The target is a PqqD family protein from the PVC group.

Target sequence: MRGRYFVTEKDPRYRRAASAVKRSVAGEVFLVPVTNGVADVMSLYVLNPTAEVIWDLLEEPRSLNEICEHIRQVTGEAGAHVREDCCNFLNQLEELGLVERA

Starting minibinder: NILKKFEEIIKSKSKFFGLIKLEPGGKLSKLMYYVYKAIFYALKAYIKAEANGESLKNAEKISKIAEKIYKKAKKGEEDVEEDFKEIEKLLSQ

Co-folded model of the target and the binder:
């Protein structure tokens, strides 16, 4: 049986797009992009714990499936929404220039 | 109260993944501007010390002052000028 016709599984790969430093301050996790000649650009991101996990995973390039599998393992969440939420978040990081397709 | 909204956004709007961009600008209250600046200087001090292989002692002091400023802001306290002056002194060392 050959169905078909649309790609049923797409597993894009992601990597960090720019250098950024992660630090905990006052119990919150912050991410600061570091770029040459623009150290005066004050862009500061705050990550919740699960967002931090994705950022840490991207220390090396990862596929969407690898990211989703790890998130399910560390959170215990098995719902179908995990893939959609990961995809939406990775798109958000991509729009901010923090992550790119590898 | 922008700091309370900031915490609520971190905890409630991001059911699963949360990221908030903080930008300096004219929309921030004066107190929130000081909090943002203090946190940024703490992070900048850590980055500089680690890149140079230097002691983190001053960066840690700045981070503790930034936490103090943040806690004051959460309570609606606006007396942070001396805290910020101390940060500036540590940054000049």
């Amino acid at each position: 049986m050959r169905g078909r016709y649309f790609v049923t599984e797409k597993d894009p790969r992601y990597r960090r797009a720019a250098s950024a430093v992660k630090r905990s301050v006052a119990g919150e996790v912050f991410l600061v992009p570091v770029t040459n000649g623009v150290a005066d650009v004050m862009s500061l991101y705050v990550l919740n714990p699960t967002a931090e996990v994705i950022w840490d995973l991207l220390e090396e390039p990862r596929s969407l499936n690898e990211i989703c599998e790890h998130i399910r393992q560390v959170t215990g969440e098995a719902g179908a929404h995990v893939r959609e939420d990961c995809c939406n978040f990775l798109n958000q990081l991509e729009e901010l220039g923090l992550v790119e397709r590898a | 109260n922008i700091l309370k909204k900031f915490e609520e956004i971190i905890k409630s709007k991001s059911k699963f993944f949360g990221l908030i961009k903080l930008e300096p600008g004219g929309k921030l209250s004066k107190l929130m501007y000081y909090v943002y600046k203090a946190i940024f200087y703490a992070l900048k001090a850590y980055i500089k010390a680690e890149a140079n292989g230097e002691s983190l002692k001053n960066a840690e002091k700045i981070s503790k002052i930034a936490e103090k400023i943040y806690k004051k802001a959460k309570k609606g306290e606006e007396d942070v000028e001396e805290d910020f002056k101390e940060i500036e002194k540590l940054l000049s060392q």

All structures and binding effects described here are predicted by computation, not measured in a laboratory.

## Variant 1: p.Tyr70Lys

Binder Tyr70, in helix 3, rests against target Ala26. With lysine here, the modelled interface improves, and this variant becomes the current lead. Lys70 hydrogen-bonds to the backbone of target Ala26 and forms a salt bridge with target Glu28. These polar links probably outweigh some packing lost at binder Leu19.

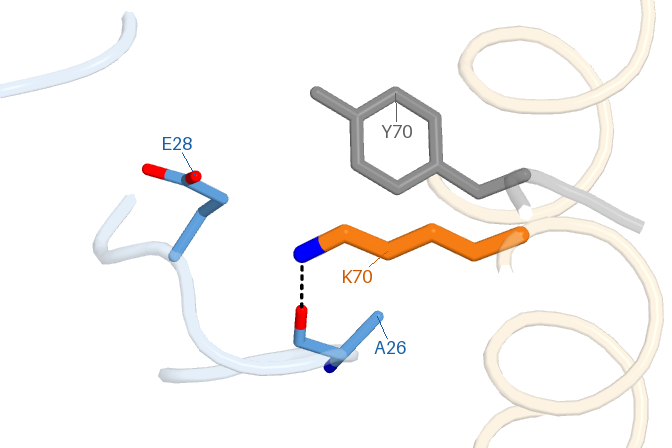
The p.Tyr70Lys swap, with the old side chain gray, the new one orange, and target Ala26 and Glu28 blue. In every panel, a dashed line is a polar contact in that particular model; a bond that most other predictions lack is treated as absent in the text.

## Variant 2: p.Ile20Tyr

Ile20, in the binder's strand, pairs with the backbone of target Leu44 and touches target Val46. Tyrosine gives a poorer predicted binder. It only grazes Leu44, and both earlier interactions disappear, suggesting that the bulky ring disturbs strand pairing.

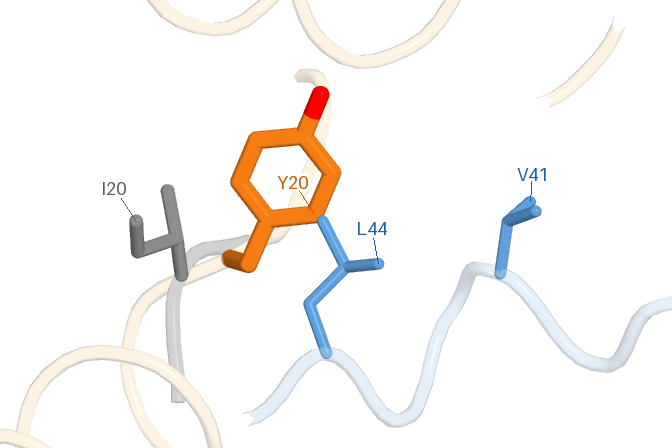
The p.Ile20Tyr swap near target Val41 and Leu44, with the old binder superimposed on the new pose.

## Variant 3: p.Leu43His

Leu43, in binder helix 2, nestles among target Arg23, Val25, Phe30, Val32 and Leu44. The histidine variant is far less likely to bind, by the model. No reliable bound structure emerges, but a polar ring plausibly suits this largely hydrophobic patch poorly.

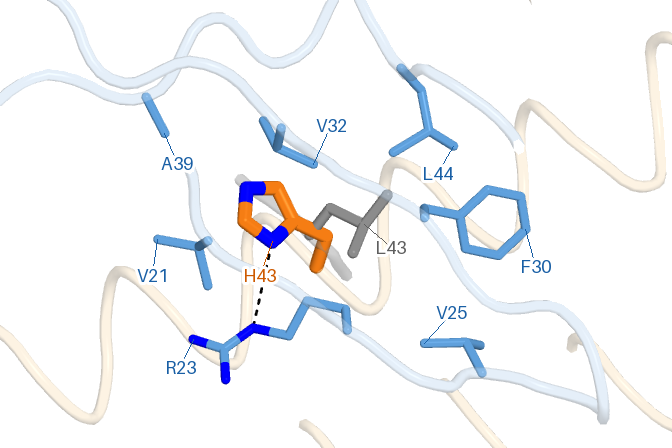
The p.Leu43His swap amid target Arg23, Val25, Phe30, Val32 and Leu44.

## Variant 4: p.Leu19Ile and p.Phe40Arg

The binder's strand residue Leu19 touches target Tyr45, while Phe40 in helix 2 meets target Val41 and Leu44. The modelled interaction gets stronger, and both swaps enter the current lead.

Ile19 keeps the Tyr45 contact and adds target Leu47, Phe89, Gln92 and Leu96. Arg40 retains the old packing, reaches target Met42 and hydrogen-bonds to the backbone of target Val41. Isoleucine favors strands, and arginine combines a greasy stem with a polar tip, so either or both could explain the gain.

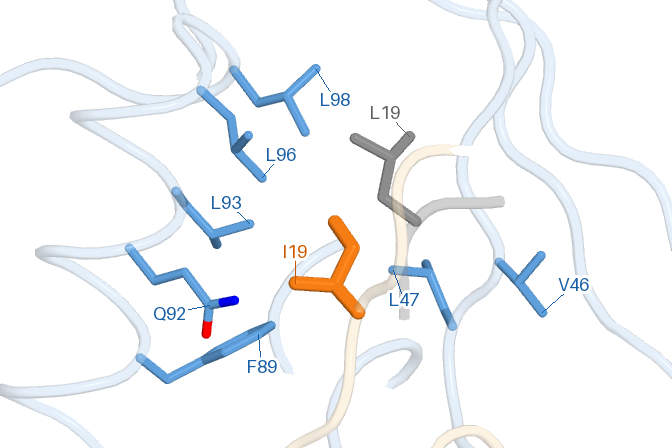
The p.Leu19Ile swap near target Leu47, Phe89, Gln92 and Leu96, with the old binder superimposed on the new pose.

## Variant 5: p.Ser63Met

Binder Ser63, in helix 3, only brushes target Val25 and Ala26. With methionine, the modelled interface deteriorates sharply. Met63 packs against Val25, but binder Ala42 loses that contact, and binder Phe16 and Arg40 also lose some packing. The longer side chain may crowd the interface.

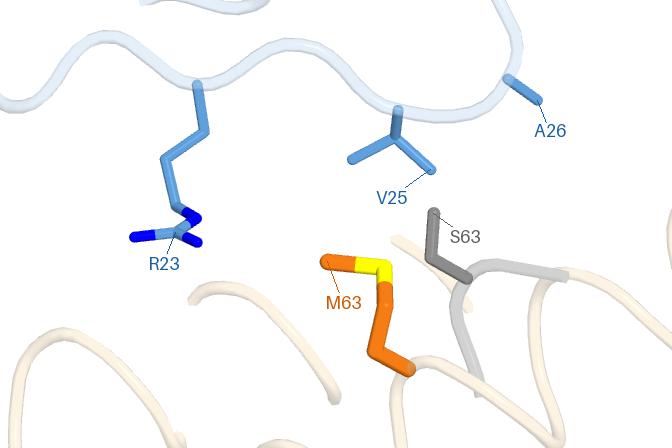
The p.Ser63Met swap beside target Arg23, Val25 and Ala26.

## Variant 6: p.Ser12Asp and p.Tyr46Phe

Ser12, in binder helix 1, lightly touches target Asn48, and Tyr46, in helix 2, lies against target Arg23 and Val25. Predicted binding is about the same, and neither swap is kept. Asp12 finds no lasting partner, while Phe46 preserves the ring's contacts, suggesting that the hydroxyl is dispensable.

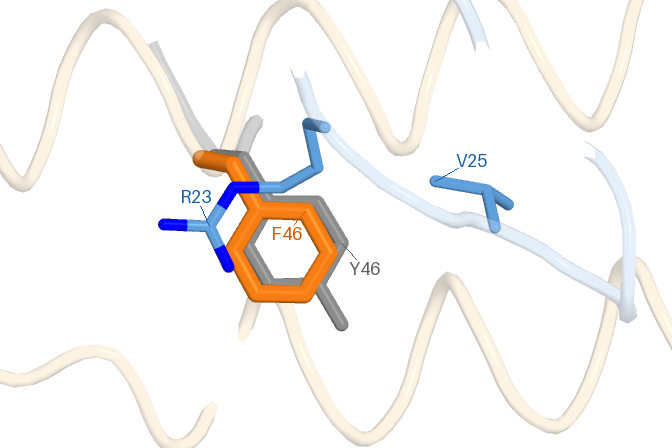
The p.Tyr46Phe swap beside target Arg23 and Val25.

## Variant 7: p.Ile39Val and p.Glu50Leu

In binder helix 2, Ile39 contacts target Val25, Ala26 and Phe30, and Glu50 forms a salt bridge with target Arg23. The modelled interaction gets weaker. The shorter Val39 no longer reaches Ala26, and the uncharged Leu50 gives up the bridge. Either loss could be responsible.

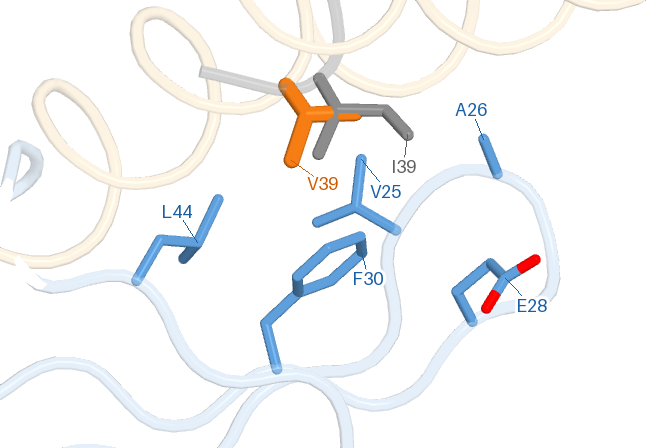
The p.Ile39Val swap near target Val25, Ala26 and Phe30.

## Variant 8: p.Phe16Leu and p.Ala66Lys

The binder's loop residue Phe16 hydrogen-bonds through its backbone to target Asn48 and Thr50, and packs against target Thr50, Ile71, Thr75, Glu77 and Asp85. Ala66, in helix 3, skims target Val25 and Ala26. This variant is a far poorer predicted binder, with no dependable bound arrangement. Losing the ring, forcing lysine into a small space, or both may be the cause.

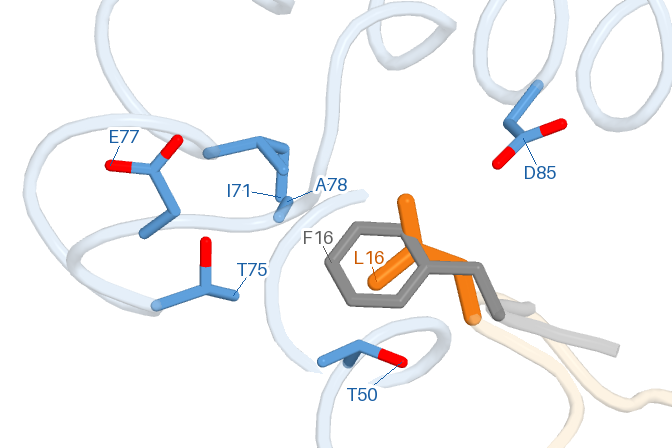
The p.Phe16Leu swap among target Thr50, Ile71, Thr75, Glu77 and Asp85.

## Variant 9: p.Glu50Gly

Here binder Glu50, the salt-bridge partner of target Arg23, changes alone. The modelled interaction gets much weaker. Gly50 makes no stable target contact, and binder Tyr36 loses its hold on target Glu28 and Phe30. The missing charge pair probably matters, and glycine may also loosen the helix, which would fit the milder decline of the variant containing Leu50.

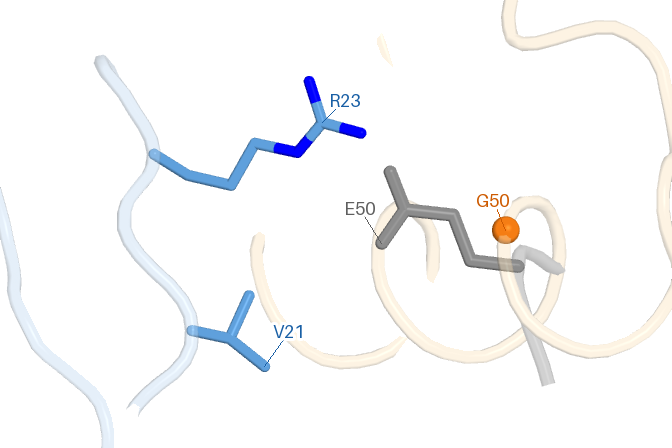
The p.Glu50Gly swap near target Val21 and Arg23.

## Variant 10: p.Arg40Ile

Binder Arg40 lies along target Val41, Met42 and Leu44, hydrogen-bonding to the Val41 backbone. With isoleucine, the modelled interface deteriorates greatly. Ile40 scarcely reaches Val41 and Leu44, and its side chain cannot donate a hydrogen bond. Since phenylalanine and arginine both pack here, reach seems to matter more than hydrophobicity alone.

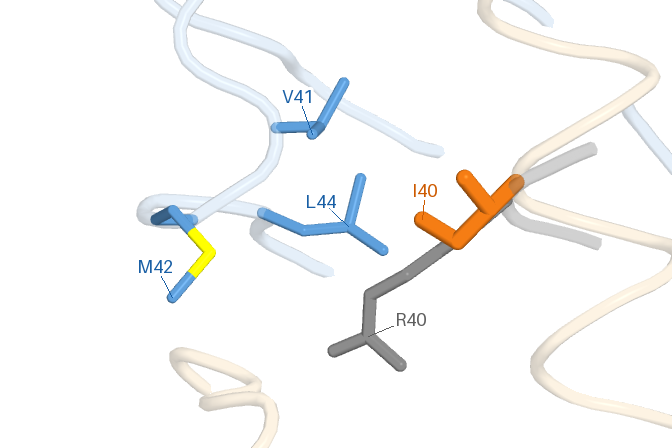
The p.Arg40Ile swap beside target Val41, Met42 and Leu44.

## Variant 11: p.Phe16Thr and p.Leu43Trp

Binder Phe16 covers the surface around target Ile71 and Thr75, while Leu43 occupies the patch around target Phe30. The variant is less likely to bind, by the model. Thr16 keeps the backbone hydrogen bonds but loses the ring's packing. Trp43 adds target Val21 and Leu44, while binder Tyr36 and Ile39 lose contacts. Lost loop packing or crowding by tryptophan could each account for the decline.

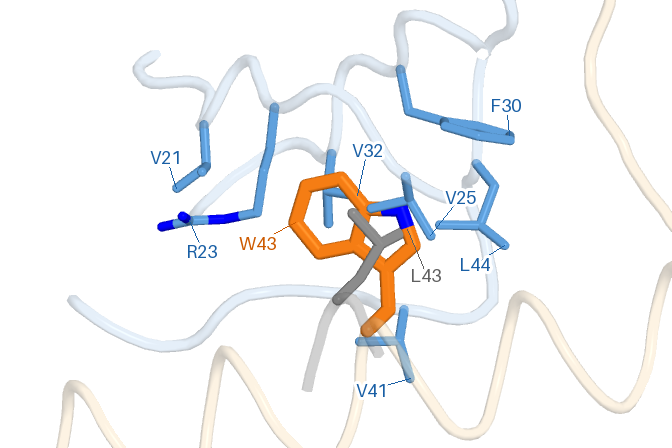
The p.Leu43Trp swap amid target Val21, Arg23, Val25, Phe30, Val32 and Leu44.

## Variant 12: p.Glu67Lys

Glu67, in binder helix 3, touches target Ala26. Reversing the charge leaves the modelled interaction essentially unchanged, and the current lead stands. Lys67 makes the same contact, so charge appears unimportant here.

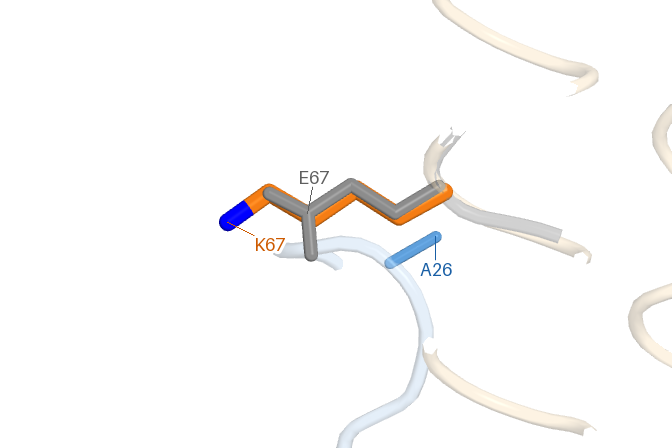
The p.Glu67Lys swap beside target Ala26.

## Variant 13: p.Tyr46Arg

Binder Tyr46 leans on target Arg23 and Val25. The arginine variant is about as likely to bind, by the model, and is not adopted. Arg46 retains only the Arg23 contact, suggesting that this position does not need a ring.

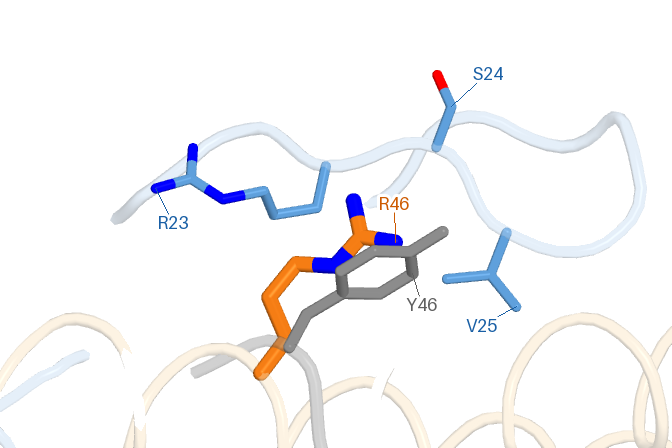
The p.Tyr46Arg swap near target Arg23, Ser24 and Val25.

## Variant 14: p.Pro24Gln

Pro24, in a binder loop, contacts target Met42. With glutamine, the modelled interface holds roughly steady, so proline stays. Gln24 also touches Met42, implying that proline's rigidity contributes little.

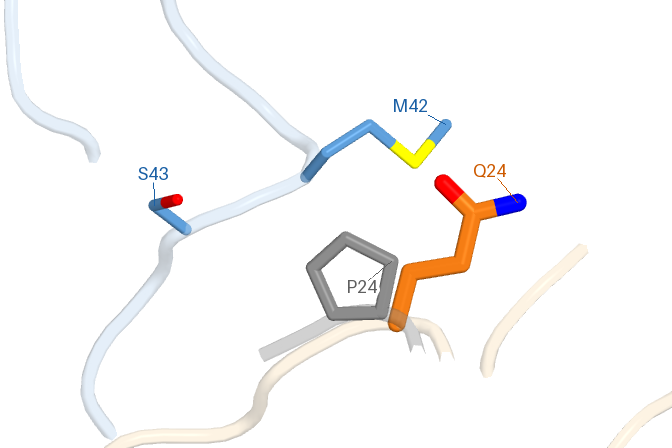
The p.Pro24Gln swap near target Met42 and Ser43.

## Variant 15: p.Ile20Lys

In the current lead, binder Ile20 pairs backbone to backbone with target Val46. Lysine gives a better predicted binder and is carried forward. Lys20 makes the same hydrogen bond, so the contacts do not explain the gain. Unlike tyrosine, this flexible side chain appears compatible with strand pairing.

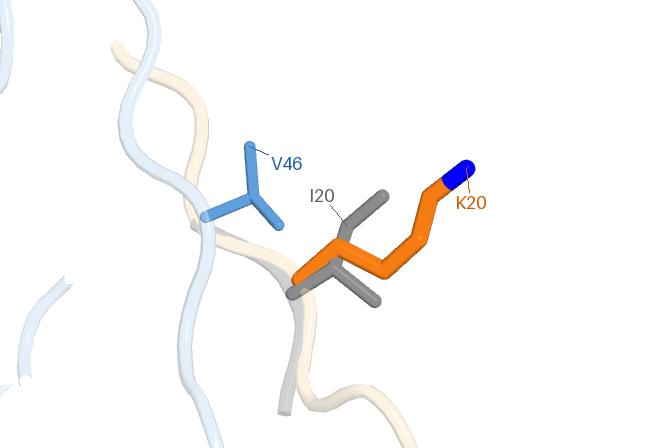
The p.Ile20Lys swap beside target Val46.

## Variant 16: p.Ile47Lys and p.Lys70Tyr

Ile47, in binder helix 2, meets target Val32 and Ala39, while Lys70 bonds to target Glu28 and the Ala26 backbone. The variant is much less likely to bind, by the model, and cannot be placed reliably on the target. Putting a charge against hydrophobic residues and undoing the earlier gain at position 70 may both contribute.

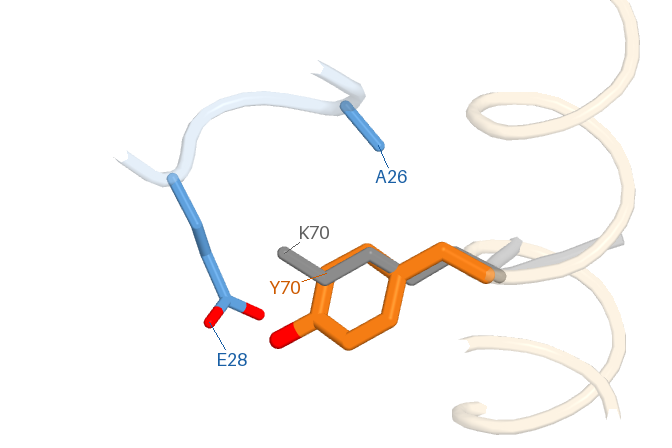
The p.Lys70Tyr swap near target Ala26 and Glu28, with the variant superimposed on the earlier design's pose.

## The final design

The best design is variant 15, which carries p.Leu19Ile, p.Ile20Lys, p.Phe40Arg and p.Tyr70Lys. It is a far better predicted binder than the start, and its interface is modelled with confidence.

Final sequence: NILKKFEEIIKSKSKFFGIKKLEPGGKLSKLMYYVYKAIRYALKAYIKAEANGESLKNAEKISKIAEKIKKKAKKGEEDVEEDFKEIEKLLSQ

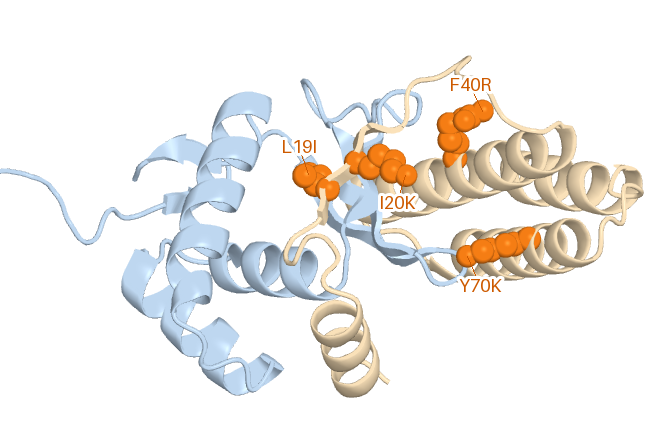
The final complex, with the target pale blue, the binder pale orange, and side chains that differ from the start as orange spheres.

## What the predictions favor

The predictions favor a binder strand, residues 18 to 22, paired with the backbone of target Leu44, Val46 and Asn48. Alongside it, binder Phe16, Phe17 and Ile19 supply aromatic and branched side chains to the surface around target Ile71, Phe89 and Leu96, although Phe17 is never varied. At binder position 20, lysine is preferred and tyrosine disfavored.

On binder helix 2, the favored design presents aliphatic Ile39, Leu43 and Ile47 to the patch around target Val25, Phe30 and Val32. Charged residues flank this patch, with binder Glu50 pairing with target Arg23 and binder Lys70 with target Glu28. Binder position 40 suits a long side chain such as arginine, whose packing against target Val41 and Met42 persists in the final model even though its hydrogen bond does not.

Binder positions 12, 24, 46 and 67 tolerate the swaps tried. The predictions argue against polar side chains in the hydrophobic patch, bulk at position 63, a short branched residue at 40 and removal of either salt bridge. They also suggest keeping the ring at position 16, though that evidence comes only from paired swaps.